The target was the DUF6969 domain-containing protein from Ferrovibrio.

Target sequence: MNMMANAGTMRLQAMAAAGGEVLKIQQDLAARRSNLVAELLRGEEDFFEQQHYPAGDVFDPQTGAQYYYHAHRNDGREHGHFHVFQRPQFLGEQFEPAKYVKTGVGRCSPKQKIGEHWPRGENALAHIIGVAMDHYGQPIRLFTVNRWVTDETWFAARDVIAMLERFELRHAWPSSPVNRWLNGLLRLFQPEIIDLIRRRDDAVEARGRANPRGDALEDRSLEVTASIDISVERQLRQLRRSLAA

Starting minibinder: MTVKEVVDVAEKLAPELFKEFEHLNVKDAKKFLNFYKKRFKSLEEMYDYYLKKIDKALEKKDPSESIKDFIERYRGEFFAAVNLRRVLKELAQ

A model of the two together, with the target as the first chain:
Amino acid sequence: MNMMANAGTMRLQAMAAAGGEVLKIQQDLAARRSNLVAELLRGEEDFFEQQHYPAGDVFDPQTGAQYYYHAHRNDGREHGHFHVFQRPQFLGEQFEPAKYVKTGVGRCSPKQKIGEHWPRGENALAHIIGVAMDHYGQPIRLFTVNRWVTDETWFAARDVIAMLERFELRHAWPSSPVNRWLNGLLRLFQPEIIDLIRRRDDAVEARGRANPRGDALEDRSLEVTASIDISVERQLRQLRRSLAA
Amino acid sequence: MTVKEVVDVAEKLAPELFKEFEHLNVKDAKKFLNFYKKRFKSLEEMYDYYLKKIDKALEKKDPSESIKDFIERYRGEFFAAVNLRRVLKELAQ
């Protein structure tokens, strides 16, 4: 009877510990009159819309984790966002890209045509999550995107969730605080990110049903596949309530 | 202090400073270079890039800030510089 409660409690405690790390990093940066975005852009003389920061992305050669940050000048609340990726070859070869368009993932191209131009082997990468940041360096939204947005290799939600569960930046460059913060944020919001990844697949399948002659993964009218607003403080409040029950 | 002398200090501090991070071996460094091959043609070029970043930061350093605090503030750049230097020495043997 209580094995599920005990397993749930240990998971909730791990999420709370990750959230504590996230808050500590944010507080330490604030004490230096900085924030996550300012820390990431440290040493950059100019910030250009649409560029990846840092230039060339962050790549962890030990884990295959990869990310970059970029911004759009015209979004009032959002300064920019991270795109976070995993290169699945670094986790083993059990991950296979989609080989055909399933009934629920749009009936666009013949199986042989889908994915023929996607990155493969050591170049394969999967988008895990987007993290939108406000002008004060606070995370305000989590979101998933369609394949064409990142030019990624498409994996089913189950595989992307497995990659999320093993994601880790074990690398200090370009900034130890940013890398540890990303690790902590993905743990703190892991249930929400899992749900978003499932909703990503639902959105693509629905688009495929609506446009069976098209390629849903390349449909430019479907950019953001799922999103939620977040607050680190609100998430931690909810965790404390759940742990007290 | 020259940039190379500060990197020497960072290397001495590396066991404490980078204890929570894995060292980059030769294999890791080659993967690192291959990923960035549009920007760098060699590990030497990558190393020089990080040295240049550190040198620029050192020019702007407040004289009252200790070398240790400076290295901690630029931990990421020093992590890259220390590991790439070690790999380059190993490859030269």
């Amino acid at each position: 009877m209580n094995m599920m409660a005990n397993a749930g409690t240990m998971r909730l405690q791990a999420m709370a510990a990750a959230g504590g790390e996230v808050l500590k990093i944010q507080q330490d940066l604030a004490a230096r009159r900085s924030n996550l975005v300012a820390e990431l852009l440290r040493g950059e003389e100019d910030f250009f819309e649409q560029q990846h920061y840092p230039a060339g992305d962050v790549f962890d050669p030990q884990t295959g984790a990869q990310y970059y940050y970029h911004a759009h000048r015209n979004d009032g609340r959002e300064h920019g966002h991270f795109h976070v990726f995993q290169r699945p070859q670094f986790l083993g070869e059990q991950f296979e890209p989609a080989k055909y368009v399933k009934t629920g993932v749009g009936r666009c191209s013949p199986k042989q045509k889908i994915g023929e131009h996607w990155p493969r082997g050591e170049n394969a990468l999967a988008h895990i999550i987007g993290v939108a940041m406000d002008h004060y360096g606070q995370p305000i939204r989590l979101f998933t995107v369609n394949r064409w947005v990142t030019d990624e290799t498409w994996f089913a939600a189950r595989d992307v969730i497995a990659m999320l569960e093993r994601f880790e930046l074990r690398h200090a460059w370009p900034s130890s605080p940013v890398n540890r913060w990303l690790n902590g944020l993905l743990r703190l919001f892991q249930p929400e990110i899992i749900d978003l990844i499932r909703r990503r697949d639902d959105a693509v399948e629905a688009r495929g049903r609506a446009n069976p002659r098209g390629d849903a993964l390349e449909d430019r009218s479907l950019e953001v596949t799922a999103s939620i607003d977040i607050s680190v403080e609100r998430q931690l409040r909810q965790l404390r309530r759940s742990l007290a029950a | 202090m020259t940039v190379k002398e500060v990197v020497d200090v960072a290397e001495k501090l590396a066991p404490e400073l980078f204890k929570e991070f894995e060292h980059l071996n030769v294999k890791d460094a080659k993967k690192f270079l291959n990923f960035y091959k549009k920007r760098f043609k060699s590990l030497e070029e990558m190393y020089d890039y990080y040295l240049k970043k550190i040198d620029k930061a050192l020019e702007k350093k407040d004289p009252s800030e200790s070398i240790k605090d400076f290295i901690e503030r630029y931990r990421g750049e020093f992590f890259a510089a220390v590991n790439l230097r070690r790999v380059l020495k190993e490859l030269a043997q």

All structures and effects on binding described here were computed rather than measured, and are best read as plausible guesses.

Trial 1 introduced G76W into the binder's helix 4, which was computed to be unfavorable against the starting baseline. The glycine had only grazed the target's A172, W173 and P174, and with tryptophan the binder could no longer be placed reliably. A large ring probably lacked room so close to this target loop.

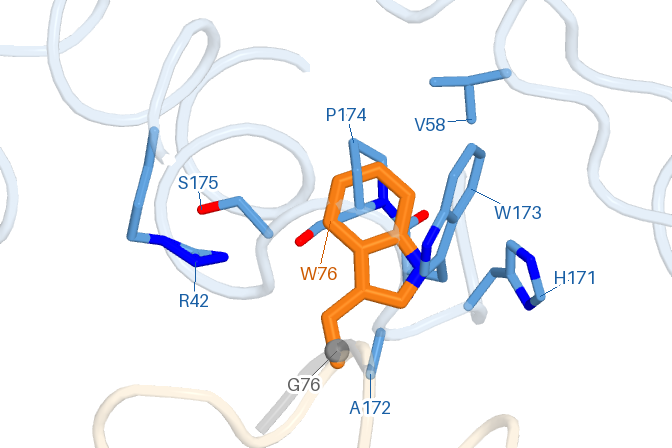
G76W, overlaid on the earlier design's pose, with the old residue in gray, the new side chain in orange and target residues, including A172, W173 and P174, in blue. Here and below, any dashes link polar atoms that lie close in one sampled model; some don't hold up in repeat predictions, and the text doesn't count them.

In trial 2, K31L+F35S in helix 2 was computed to be strongly unfavorable. The binder's K31 had rested against target F90, while its F35 lay against target D57, F59, Q66 and R87. The variant had no dependable binding geometry. Trading a well-packed ring for a small polar group was the likelier cause, though the mutations were not separated.

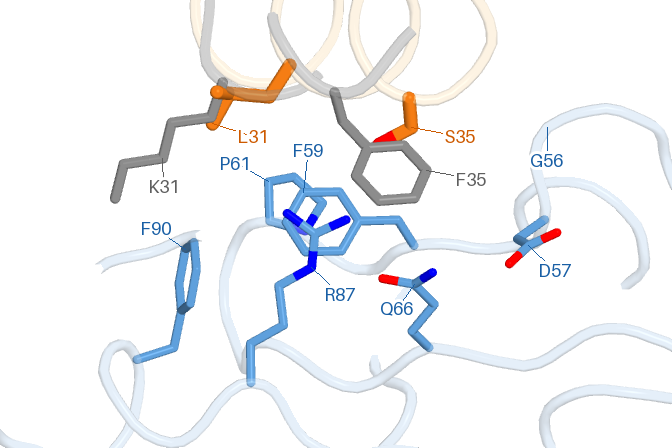
K31L+F35S beside target D57, F59, Q66, R87 and F90.

Trial 3, K31T+Y36R, also gave an unfavorable computed result. In helix 2, the binder's Y36 had leaned on target G56 and hydrogen-bonded to the backbone of target D57 and F59. The variant's placement was uncertain. A flexible, charged arginine may have been unable to combine packing and hydrogen bonding as tyrosine did, but the threonine could also have contributed.

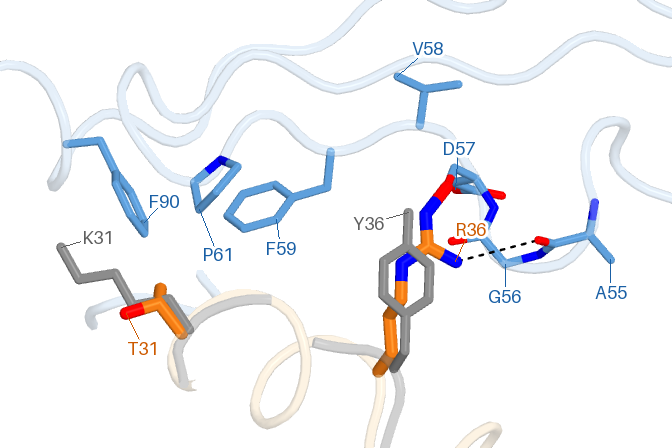
K31T+Y36R with target G56, D57, F59 and F90.

For Y36K+F79L, in trial 4, the computed effect was strongly unfavorable. The pair removed the same tyrosine along with a helix 4 phenylalanine that had touched target H171 and A172. No convincing complex emerged. Losing aromatic packing on two target loops at once may explain the size of the setback.

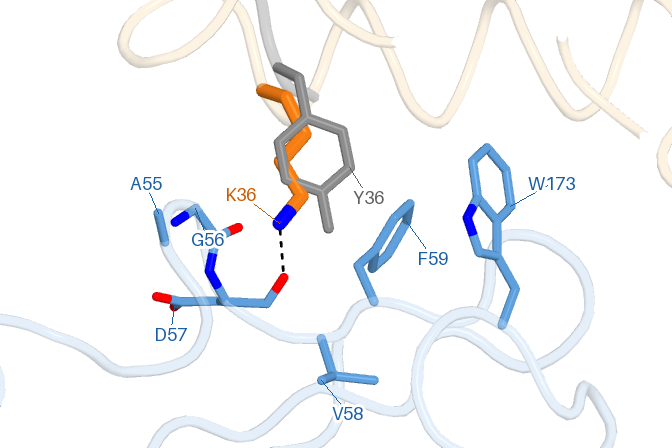
Y36K near target G56, D57 and F59.

Trial 5 combined F32L+K53R, and the pair was computed to be favorable. In the binder's helix 2, F32 had contacted target F59, P61 and H171, whereas the smaller leucine met P61 and W173. In helix 3, K53 had scarcely reached target E44, while arginine hydrogen-bonded to the backbone of target R42, despite bringing two positive charges together.

Elsewhere, binder E22 gained a backbone-to-backbone hydrogen bond with target R170, binder L24 settled against target H171, and binder R73 approached the like-charged target R32. The interface seemed to have shifted into a better overall fit, although neither mutation could be credited alone. Both entered the baseline.

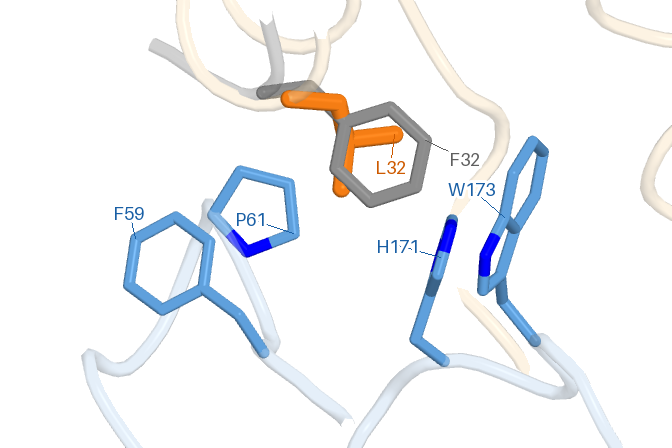
F32L among target F59, P61, H171 and W173.

K31I, in trial 6, was computed to be strongly favorable and was carried forward. In the baseline, the lysine touched target P61; isoleucine packed against target F59, P61 and F90. This nonpolar patch presumably suited a hydrocarbon side chain better than a charged one, which is costly to shield from water. The binder's Y49, R53 and E77 also gained contact with target W173, while its L24, L32 and F35 lost contact with target H171, W173 and D57, respectively.

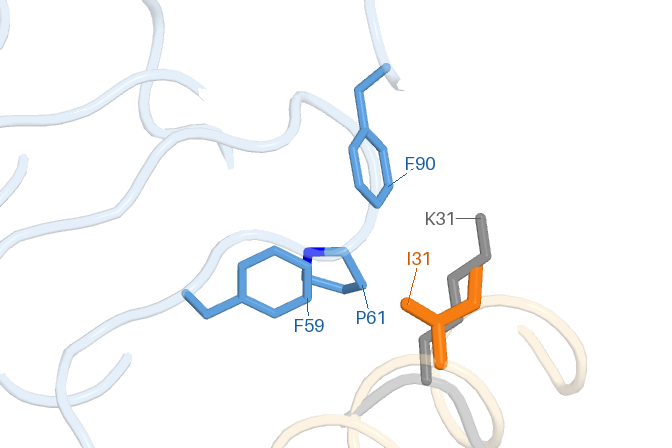
K31I facing target F59, P61 and F90.

Trial 7 made A80M in helix 4, with a favorable computed outcome. Alanine had made no consistent contact, but methionine reached target W173, suggesting that a longer, pliable nonpolar chain filled space beside the ring. The binder's L24 and F35 regained their lost contacts, and its E20 formed a hydrogen bond to target S176. In exchange, binder F21 left target R180, and binder E22 lost its packing on target Q62 and its backbone bond to R170. A80M joined the baseline.

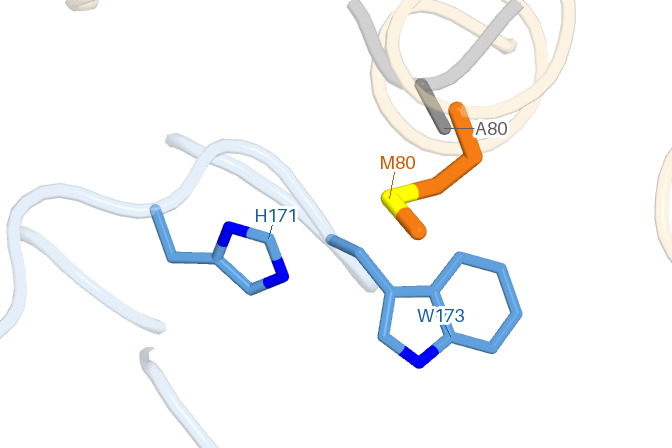
A80M with target H171 and W173.

In trial 8, the loop mutation F21Y was computed to be neutral and was not kept. Both rings lay against target R170, H171 and A172. Tyrosine added a hydrogen bond to target S176, while binder E20 gave up its own bond to that serine for a salt bridge with target R180. These polar exchanges may have canceled out.

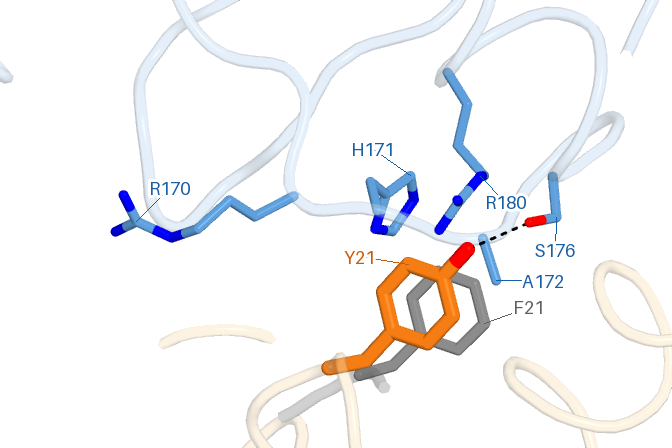
F21Y alongside target R170, H171, A172, S176 and R180.

Y49W in helix 3, trial 9, made essentially no computed difference, so the baseline stood. Either aromatic residue packed against target W173, and the larger ring found no additional partner.

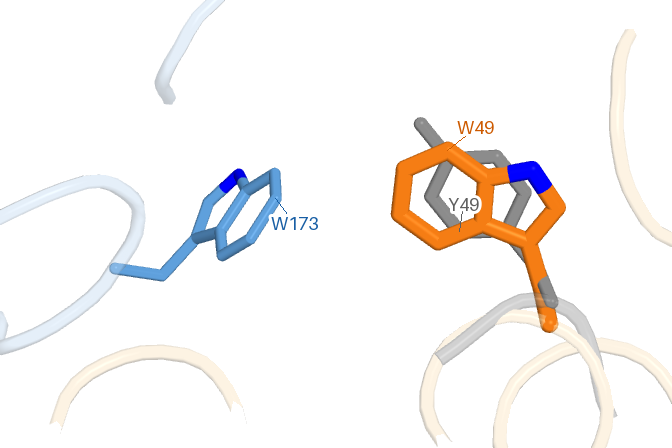
Y49W next to target W173.

Trial 10 tested I31L, which was computed to be neutral and was set aside. Isoleucine touched target F59 and P61 in this baseline, while leucine touched P61 and F90; the bond from binder E20 to target S176 also disappeared. The patch apparently accepted either branched hydrocarbon. This strengthened the suspicion that F35S had done the damage in trial 2, albeit in a different background.

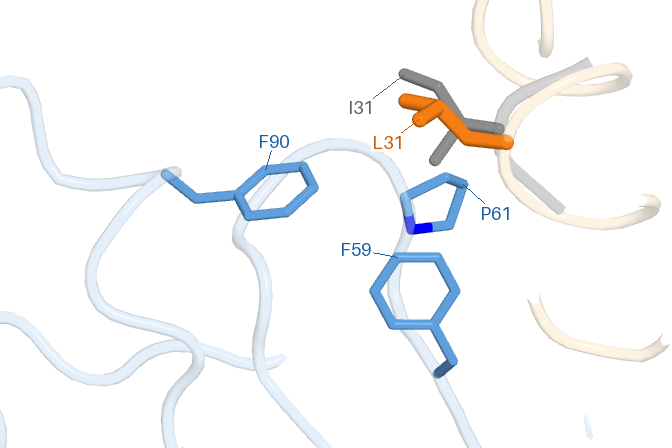
I31L beside target F59, P61 and F90.

The loop mutation E20L, in trial 11, was computed to be unfavorable. Glutamate had hydrogen-bonded to target S176, whereas leucine merely brushed target R170. Binder F21 also lost contact with target A172, though binder F79 gained target H171. Leucine could neither bond to the target's S176 nor pair with its R180 through its side chain, which plausibly explained the decline.

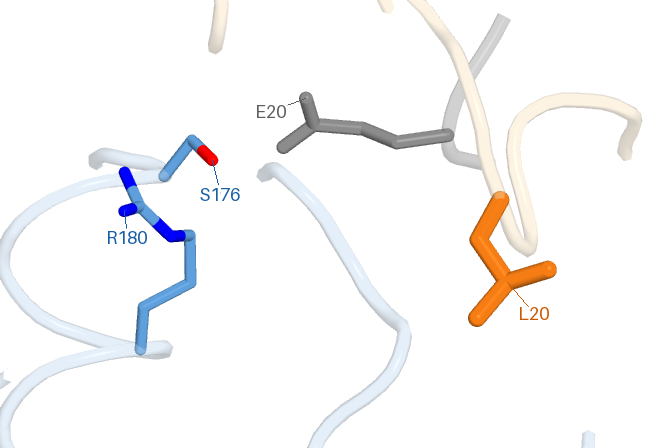
E20L with target S176 and R180.

Trial 12 paired I31A+R75D; the computed effect was neutral, and neither was retained. Alanine kept only a glancing contact with target F59 and P61. In helix 4, the binder's R75 had hydrogen-bonded to target S176 while sitting near the positive target R180. Aspartate removed that like-charge pairing, packed against S176 and bonded to both its side chain and backbone, while binder E20 lost its bond there. A gain at binder position 75 might have offset lost packing at 31, or much of the benefit of K31I might have come simply from removing lysine.

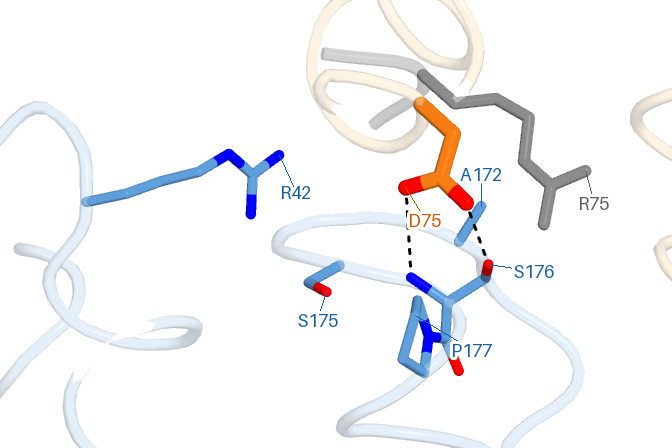
R75D near target S175, S176 and P177.

An unfavorable result was computed for F35W in trial 13. Tryptophan preserved the packing against target F59, Q66 and R87 and added a hydrogen bond to the backbone of G56, but lost D57. Binder E20 switched from target S176 to R180, and binder E22 regained target Q62. These contacts did not clearly explain the decline; perhaps the site fitted phenylalanine too closely to welcome a bulkier ring.

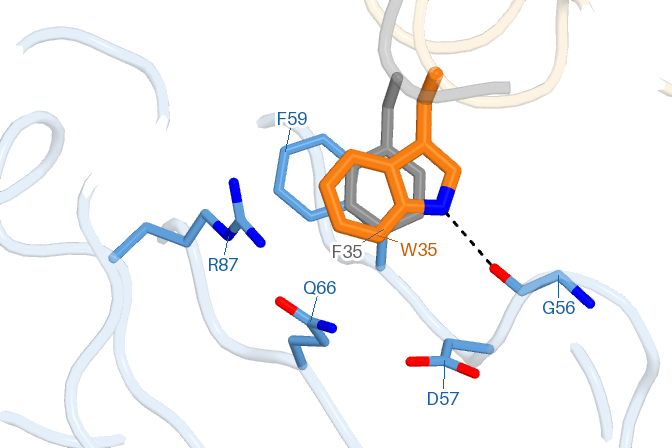
F35W among target G56, D57, F59, Q66 and R87.

Trial 14, R75S, was computed to be neither favorable nor unfavorable, leaving the baseline unchanged. Serine bonded to the backbone of target S176 and removed the positive charge near target R180, which now engaged the binder's E20 and F21. Binder E22 also touched target Q62. The arginine's repulsion therefore seemed to cost little overall.

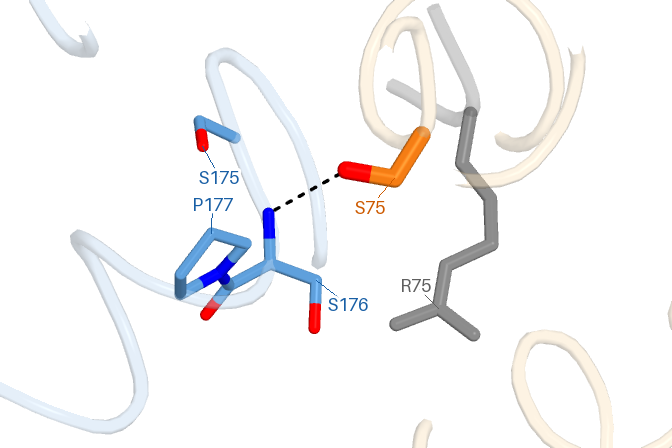
R75S beside target S175, S176 and P177.

With E77W in helix 4, trial 15 was computed to be neutral, and glutamate stayed. It had formed a salt bridge with target R42 and touched target W173. Tryptophan lost the bridge, kept the W173 contact and hydrogen-bonded to the backbone of target P174. Binder M80 reached target H171, while binder R73 neared the like-charged target R42. Gains and losses apparently balanced.

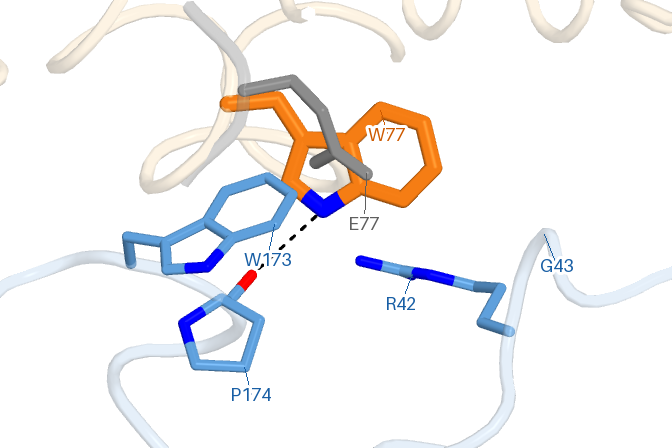
E77W with target R42, W173 and P174.

In trial 16, Y50W in helix 3 was computed to have no clear effect and was not adopted. Tryptophan rested on target W173 as tyrosine had, but the neighboring binder Y49 lost its contact there. The extra bulk seemed only to redistribute the packing.

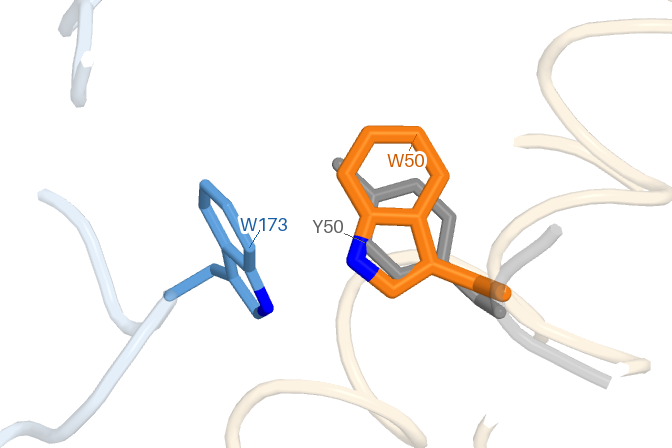
Y50W next to target W173.

The best design overall came from trial 7 and carried K31I+F32L+K53R+A80M. It was computed to be far more favorable than the start, with a confidently predicted interface.

Final sequence: MTVKEVVDVAEKLAPELFKEFEHLNVKDAKILLNFYKKRFKSLEEMYDYYLKRIDKALEKKDPSESIKDFIERYRGEFFMAVNLRRVLKELAQ

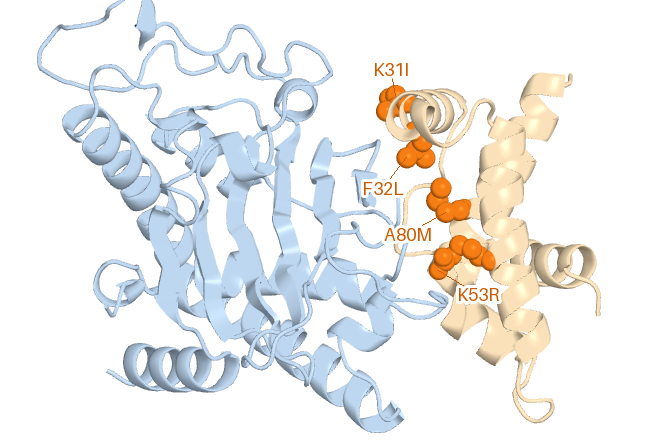
The whole final complex, with the target in pale blue, the binder in pale orange and the side chains of K31I+F32L+K53R+A80M as orange spheres.

Taken together, the predictions favored a binder that covered two target patches. Around target F59 and P61, they favored phenylalanine at binder position 35 and an uncharged, nonpolar residue at 31, with isoleucine and leucine about equal. The binder's Y36, bonded to the target backbone, and F79, against target A172, appeared worth keeping, though they were changed only in pairs. Around target W173, the predictions favored methionine over alanine at binder position 80 and accepted tyrosine or tryptophan at 49 and 50. The binder's L32 and R53 were favored together, and position 20 did better with glutamate, within reach of target S176 or R180, while binder positions 75 and 77 were tolerant.

On the binder, the predictions argued against lysine at 31, leucine at 20, tryptophan in place of G76 or F35, and probably a small polar residue at 35 or a positive one at 36.